The target is a bacterial RidA family protein.

Target sequence: MSLKAPLTHPRQHIFSGSSYEEQAGYARAVVVKDQIFVSGTVGIDFKTGKLPESAKEQAEVALNTIESALVKADSGLQDVVRVRVFIPDPEDVASVSSVLKARLGFTRPANTTVCTALAVSGCLVEIEAEALRGSGIPNP

Starting nanobody, numbered sequentially rather than by an antibody scheme: QVQLVESGGGLVQAGGSLRLSCAASGFTVLTWSMYWYRQAPGKEREWVAAIIANSDTTEYADSVKGRFTISRDNAKNTVYLQMNSLKPEDTAVYYCYVLYQGYYWGQGTQVTVSA

This is the structural model for those sequences.
Amino acid sequence: MSLKAPLTHPRQHIFSGSSYEEQAGYARAVVVKDQIFVSGTVGIDFKTGKLPESAKEQAEVALNTIESALVKADSGLQDVVRVRVFIPDPEDVASVSSVLKARLGFTRPANTTVCTALAVSGCLVEIEAEALRGSGIPNP
Amino acid sequence: QVQLVESGGGLVQAGGSLRLSCAASGFTVLTWSMYWYRQAPGKEREWVAAIIANSDTTEYADSVKGRFTISRDNAKNTVYLQMNSLKPEDTAVYYCYVLYQGYYWGQGTQVTVSA
């Protein structure tokens, strides 16, 4: 018998083509109403399997994957309200932060940046994002 | 400084095709994600297509998937929207957009699809 009531706000799941999503049973993003939760994303280009050598380039690839997921949710980087940034090497913080400023800095999302080991070998940055669809209203 | 100029709009019969162009200046179209949006009279502006920074990754709204193709020509610093199998529902002003260091929109180009 079903023990669940019908959902009033069903989820949408968005996938990026990463094999990690299948192996670990998660989505690139989950959308509920106007809230978009983007999984921690590393700097691997999941279409090619390429992982750039520098943390700066990896941050750019990670944000591209996040942007693609947001676009599939009728959103974009302008709607990002929170980021969490995980960087194994403190010497990479400045270069990663410069990428975040260039791509997200005009909307001023909430930010947590910490130094910690990452689960995927060779990865120098992982970025998690939350967006609220439509919250990035342009200035008049 | 940053400028986007759309062209290529016009009147076309249903089933026809148009190619829109978005000429950019003040930044390089390869290194930033470029977008097409549209706005029909009395409706909210809606996303149509995107081409992602430093990649060939493209994304489309469900309503245009399979009919529209976004592309760019880096030598001309221009983004295109090839629109095939046009429907009256595609009638709108089409806008090019970049998220560079702020919100930059072109002036728009009118597309009208007659039955």

All structures and effects described here are predictions from a structural model, unverified by experiment.

## Mutant 1: Y35L, I52Y, Q101K

Binder Y35 (CDR1) hydrogen-bonds to target E67 and touches V71, binder I52 (CDR2) rests against target N64 and E67, and binder Q101 (CDR3) grazes target F106. With these edits installed, the binder is predicted to be far superior, and it becomes the parent sequence.

L35 keeps only target V71, Y52 extends to target S68, and K101 stays peripheral. The larger ring at 52 may cover the target helix better, though no edit is isolated here.

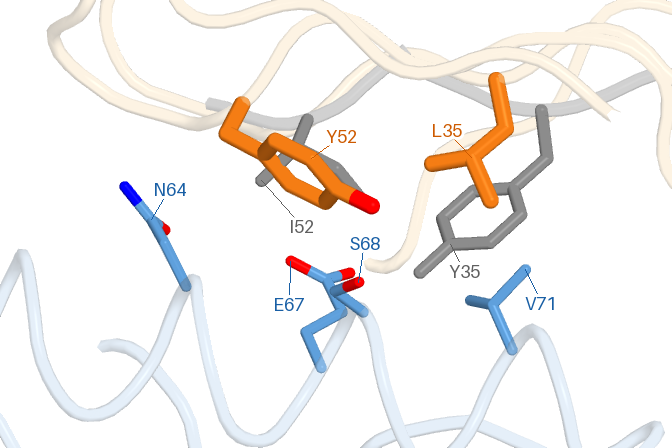
I52Y and Y35L beside target N64, E67, S68 and V71, with old side chains gray, new ones orange and target residues blue. Throughout, dashed lines are the polar contacts of just the one model drawn; only those that persist from model to model count as bonds in the text.

## Mutant 2: K101L, Y103L, Y104L

In CDR3, K101 and Y104 only brush the target. Y103 lies against target Q78, F106, G136 and I137, with hydrogen bonds to the I137 backbone and N139. The predicted result is a large affinity loss, so the parent sequence stays.

L101 settles against target F106, but L103 retains only target Q78, and L104 makes no lasting contact. Losing hold of the target's C-terminal loop is a plausible cause.

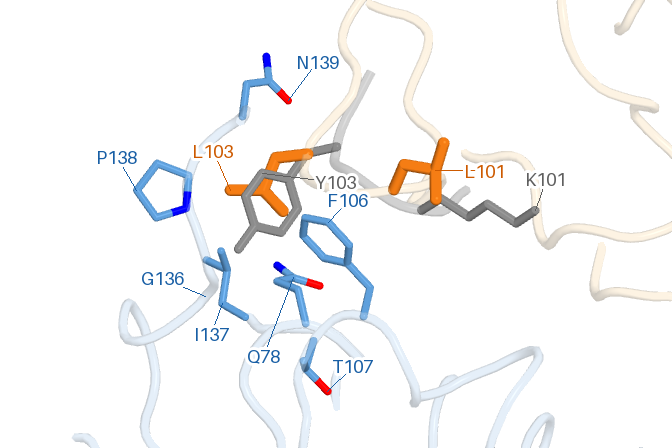
Y103L and K101L near target Q78, F106 and G136 through N139.

## Mutant 3: Y97R

Binder Y97, in CDR3, hydrogen-bonds to target Q78. In the model, the mutant associates much less readily than the parent sequence and is dropped.

R97 only skims target S75 and Q78, while binder L99 loses target Q78 and binder Y103 loses target F106. Tyrosine probably both supplies a well-placed hydroxyl and supports the neighboring CDR3 contacts.

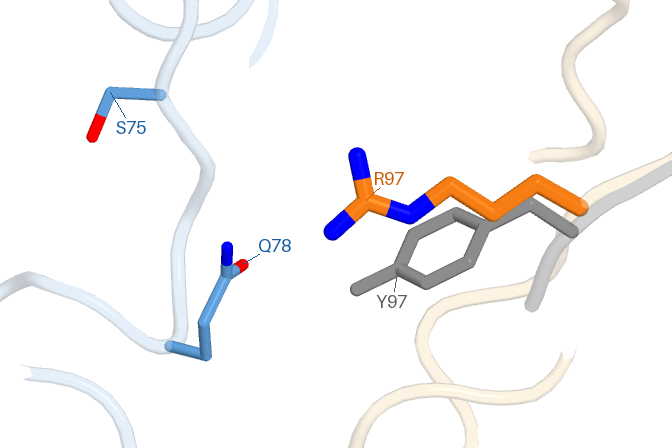
Y97R beside target S75 and Q78.

## Mutant 4: Y52V, E59Y, Y103D

Binder Y52 covers target N64, E67 and S68. Binder E59 (CDR2) hydrogen-bonds to target S68 and forms a salt bridge with K72, while binder Y103 spans target Q78, F106 and the C-terminal loop. Per the model, these edits probably lower affinity sharply, and they are discarded.

No reliable binding position emerges. Removing a salt bridge and shrinking both rings could each contribute.

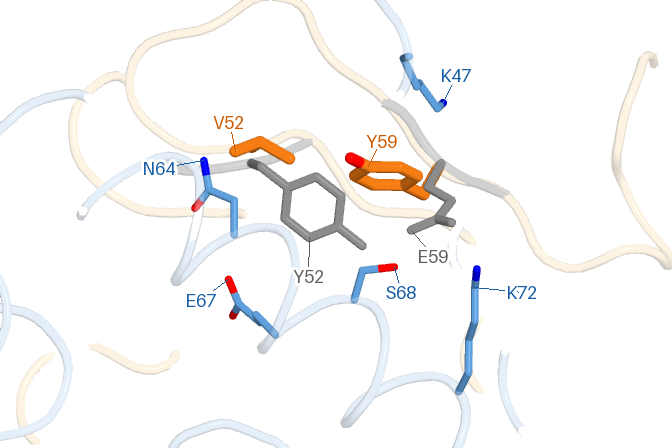
E59Y and Y52V, laid onto the parent sequence's pose, near target K47, N64, E67, S68 and K72.

## Mutant 5: Y103R

Binder Y103 touches target Q78, F106, G136 and I137 and hydrogen-bonds to the I137 backbone and N139. Should the binder carry Y103R, its affinity is predicted to rise. This mutant becomes the parent sequence.

Binder R103 gives up target F106 but keeps Q78, G136 and the loop hydrogen bonds. Over in CDR2, Y52 and T57 gain target F46. Arginine's long, flexible side chain may hold the loop while letting the whole binder seat better.

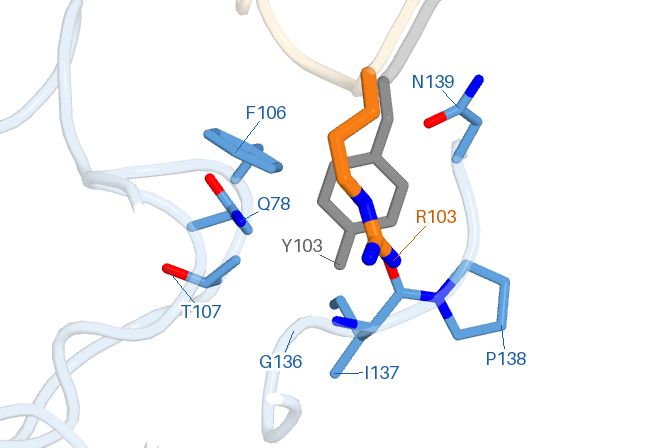
Y103R near target Q78, F106 and G136 through N139.

## Mutant 6: W32Y, Y52I, T57D

Binder W32 (CDR1) leans on target A102 and R103, and binder Y52 on target F46, N64, E67 and S68. Binder T57 (CDR2) hydrogen-bonds to target D45 and touches F46 and K47. These edits are expected to weaken the complex greatly and are not kept.

The model cannot place this mutant with confidence. D57 might repel target D45, and the smaller residues at 32 and 52 offer less surface.

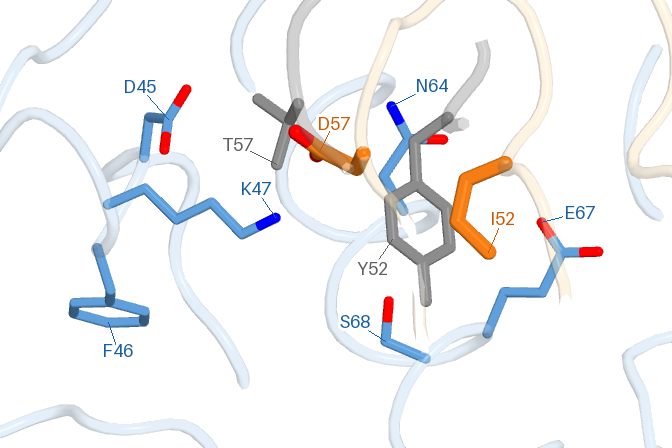
Y52I and T57D near target D45, F46, K47, N64, E67 and S68.

## Mutant 7: R103F

Binder R103 contacts target Q78 and G136 and hydrogen-bonds to the I137 backbone and N139. With R103F installed, the binder is predicted to be far inferior, so arginine stays.

F103 lies along target Q78 and G136 through N139, but the hydrogen bonds vanish and CDR2 loses target F46. Unlike tyrosine and arginine, phenylalanine has no side-chain donor, and nonpolar contact apparently cannot compensate.

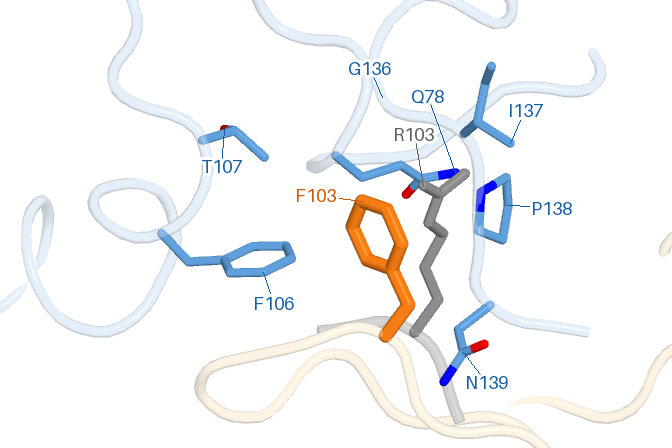
R103F near target Q78, F106 and G136 through N139.

## Mutant 8: Y52I

Binder Y52 bridges target F46 and the helix bearing N64, E67 and S68. Reverting it to isoleucine gives a large predicted affinity loss, and tyrosine is retained.

I52 reaches only target N64 and E67. The binder shifts, and its T57 loses target D45 and F46. The ring's reach likely matters, which suggests that I52Y contributes to the gain in mutant 1.

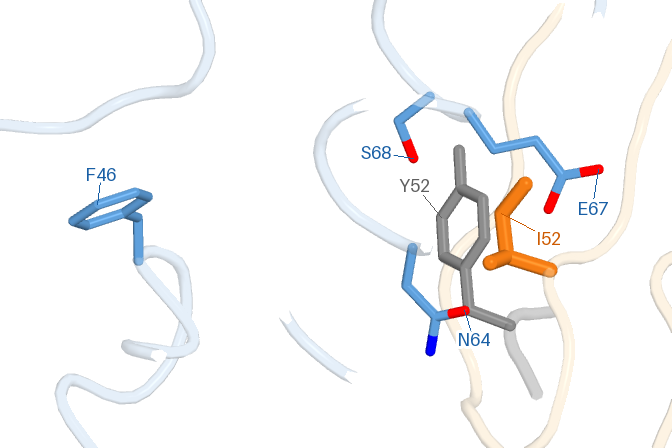
Y52I beside target F46, N64, E67 and S68.

## Mutant 9: L99S

Binder L99, in CDR3, nestles against target L77, Q78 and F106. The mutant is modelled to associate far less readily than the parent sequence and is set aside.

S99 hydrogen-bonds to target Q78 but abandons L77 and F106, and binder R103 loses its bond to target I137. A small polar group seems a poor substitute on this largely hydrophobic patch.

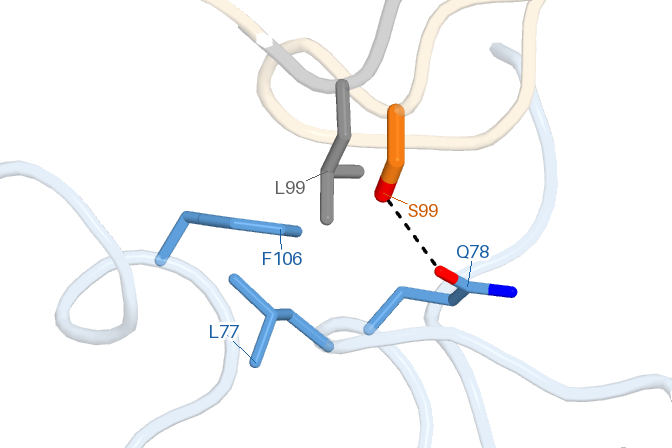
L99S beside target L77, Q78 and F106.

## Mutant 10: Y52N, K101E, R103Y

Binder Y52 spans target F46 and the N64 helix, binder K101 grazes target F106 and P140, and binder R103 holds the target's C-terminal loop. Per the model, these edits probably reduce affinity severely, and the parent sequence stands.

No dependable pose is found. Losing the ring at 52 and undoing Y103R are both suspects, while the effect of the charge reversal at 101 cannot be separated.

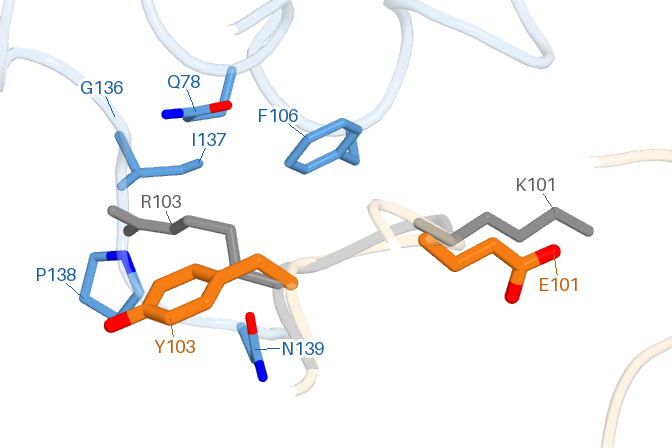
R103Y and K101E, laid onto the parent sequence's pose, near target Q78, F106 and G136 through N139.

## Mutant 11: K101I

Binder K101 makes only glancing contact with target F106 and P140. Should the binder carry K101I, its predicted affinity holds about steady. The parent sequence keeps lysine.

I101 brushes the same residues just as lightly, so this edge position probably has no need for a positive charge.

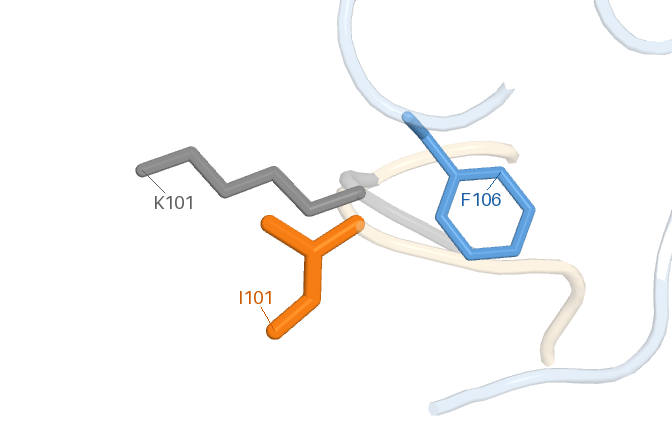
K101I beside target F106.

## Mutant 12: L35Y, N54G, R103Q

Binder L35 touches target V71, binder N54 (CDR2) skims target E60, and binder R103 contacts target Q78 and the C-terminal loop. These edits are expected to weaken the complex substantially and are not carried forward.

Y35 regains its hydrogen bond to target E67, and G54 makes no stable contact. Q103 bonds to target Q78 and N139 but misses G136 and I137, while CDR2 loses target F46. Glutamine may be too short, though the other edits could share responsibility.

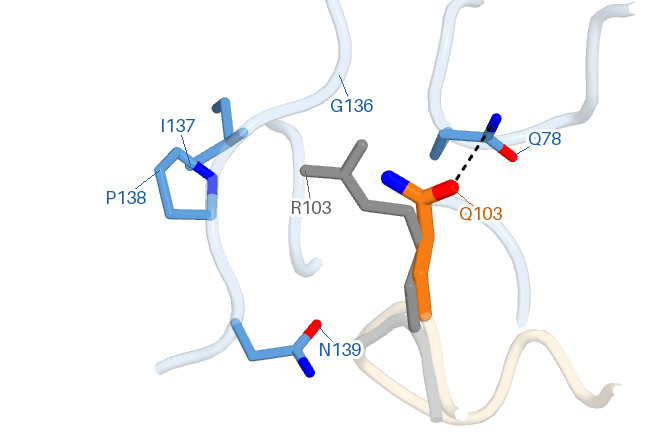
R103Q near target Q78 and G136 through N139.

## Mutant 13: S33A, T57S, R103E

Binder S33 (CDR1) hydrogen-bonds to target E67, binder T57 engages target D45, F46 and K47, and binder R103 bonds to the target's I137 backbone. With these edits installed, the binder is predicted to be much poorer, and the parent sequence is unchanged.

Its placement is uncertain. Alanine lacks the hydroxyl, serine lacks threonine's methyl, and glutamate cannot donate to a backbone carbonyl. Any of these could matter.

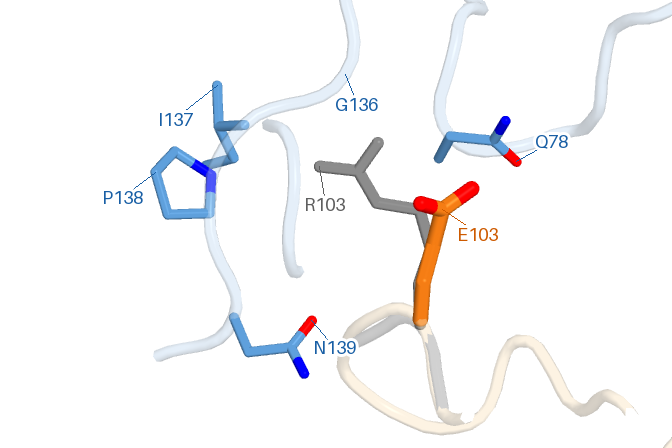
R103E, laid onto the parent sequence's pose, near target Q78 and G136 through N139.

## Mutant 14: T57K, L99M, G102S

Binder T57 sits against target D45, F46 and K47, and binder L99 against target L77, Q78 and F106. Binder G102 (CDR3) grazes target F106, N139 and P140. The prediction is a steep affinity loss, so the edits are dropped.

M99 keeps leucine's partners and S102 stays peripheral, although binder R103 loses its bond to target N139. K57 leaves the D45 loop and merely skims target N64, T65 and S68. Its length and its charge near target K47 make it a plausible, unisolated cause.

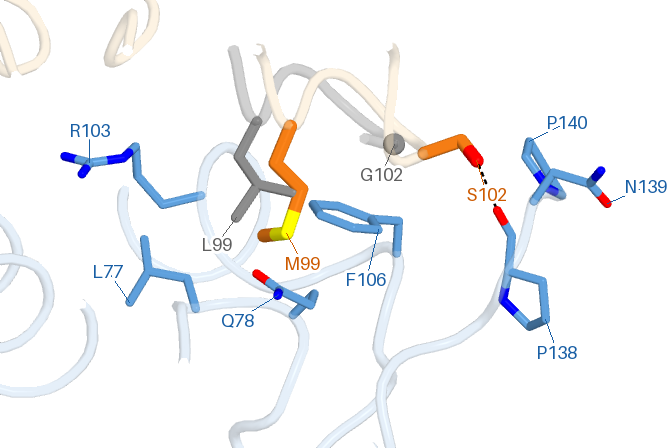
L99M and G102S near target L77, Q78, R103, F106 and P138 through P140.

## Mutant 15: W32V, Y52L, L99V

Binder W32 covers target A102 and R103, binder Y52 covers target F46 and the N64 helix, and binder L99 covers target L77, Q78 and F106. This mutant is computed to associate much less readily than the parent sequence and is discarded.

The model settles on no convincing arrangement. Every edit shrinks a contacting side chain, suggesting that hydrophobicity without enough reach is insufficient.

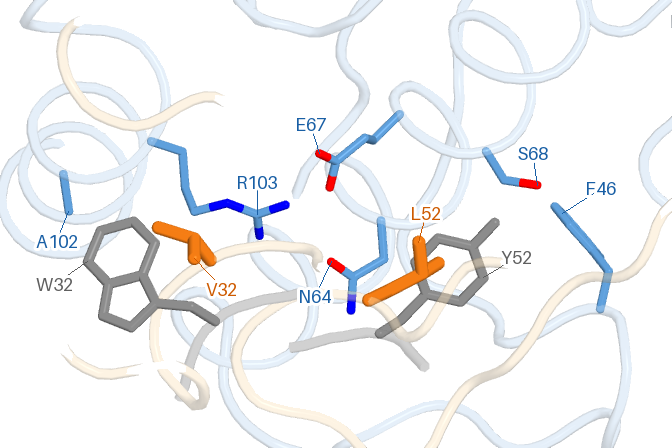
Y52L and W32V near target F46, N64, E67, S68, A102 and R103.

## Final design

The best design is mutant 5, carrying Y35L, I52Y, Q101K and Y103R. It has a confidently modelled interface and is predicted to bind far better than the starting nanobody.

Final sequence: QVQLVESGGGLVQAGGSLRLSCAASGFTVLTWSMLWYRQAPGKEREWVAAIYANSDTTEYADSVKGRFTISRDNAKNTVYLQMNSLKPEDTAVYYCYVLYKGRYWGQGTQVTVSA

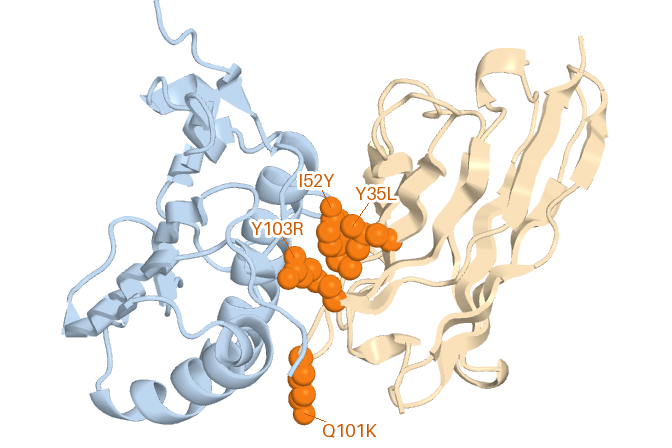
The final complex, with the target pale blue, the binder pale orange and side chains that differ from the start as orange spheres.

## What the target wants

The predictions favor a large aromatic at binder position 52, bridging target F46 and the N64 helix, and arginine at binder 103, long and able to donate a hydrogen bond to the target's C-terminal loop. They also favor leucine at binder 99 against target L77 and F106, and tyrosine at binder 97 near target Q78. Position 101 accepts lysine or isoleucine about equally.

Other contacts look worth keeping, though none is tested alone. Binder T57 meets target D45 through K47, binder E59 pairs with target K72, and binder S33 bonds to target E67. Binder W32 covers target A102 and R103, while binder L35 and W47 rest on target V71.

The predictions argue against shrinking binder 52, a small polar residue at 99, arginine at 97 and a purely nonpolar side chain at 103. Charges at 57 and acids at 103 also look unfavorable, but appear only alongside other edits.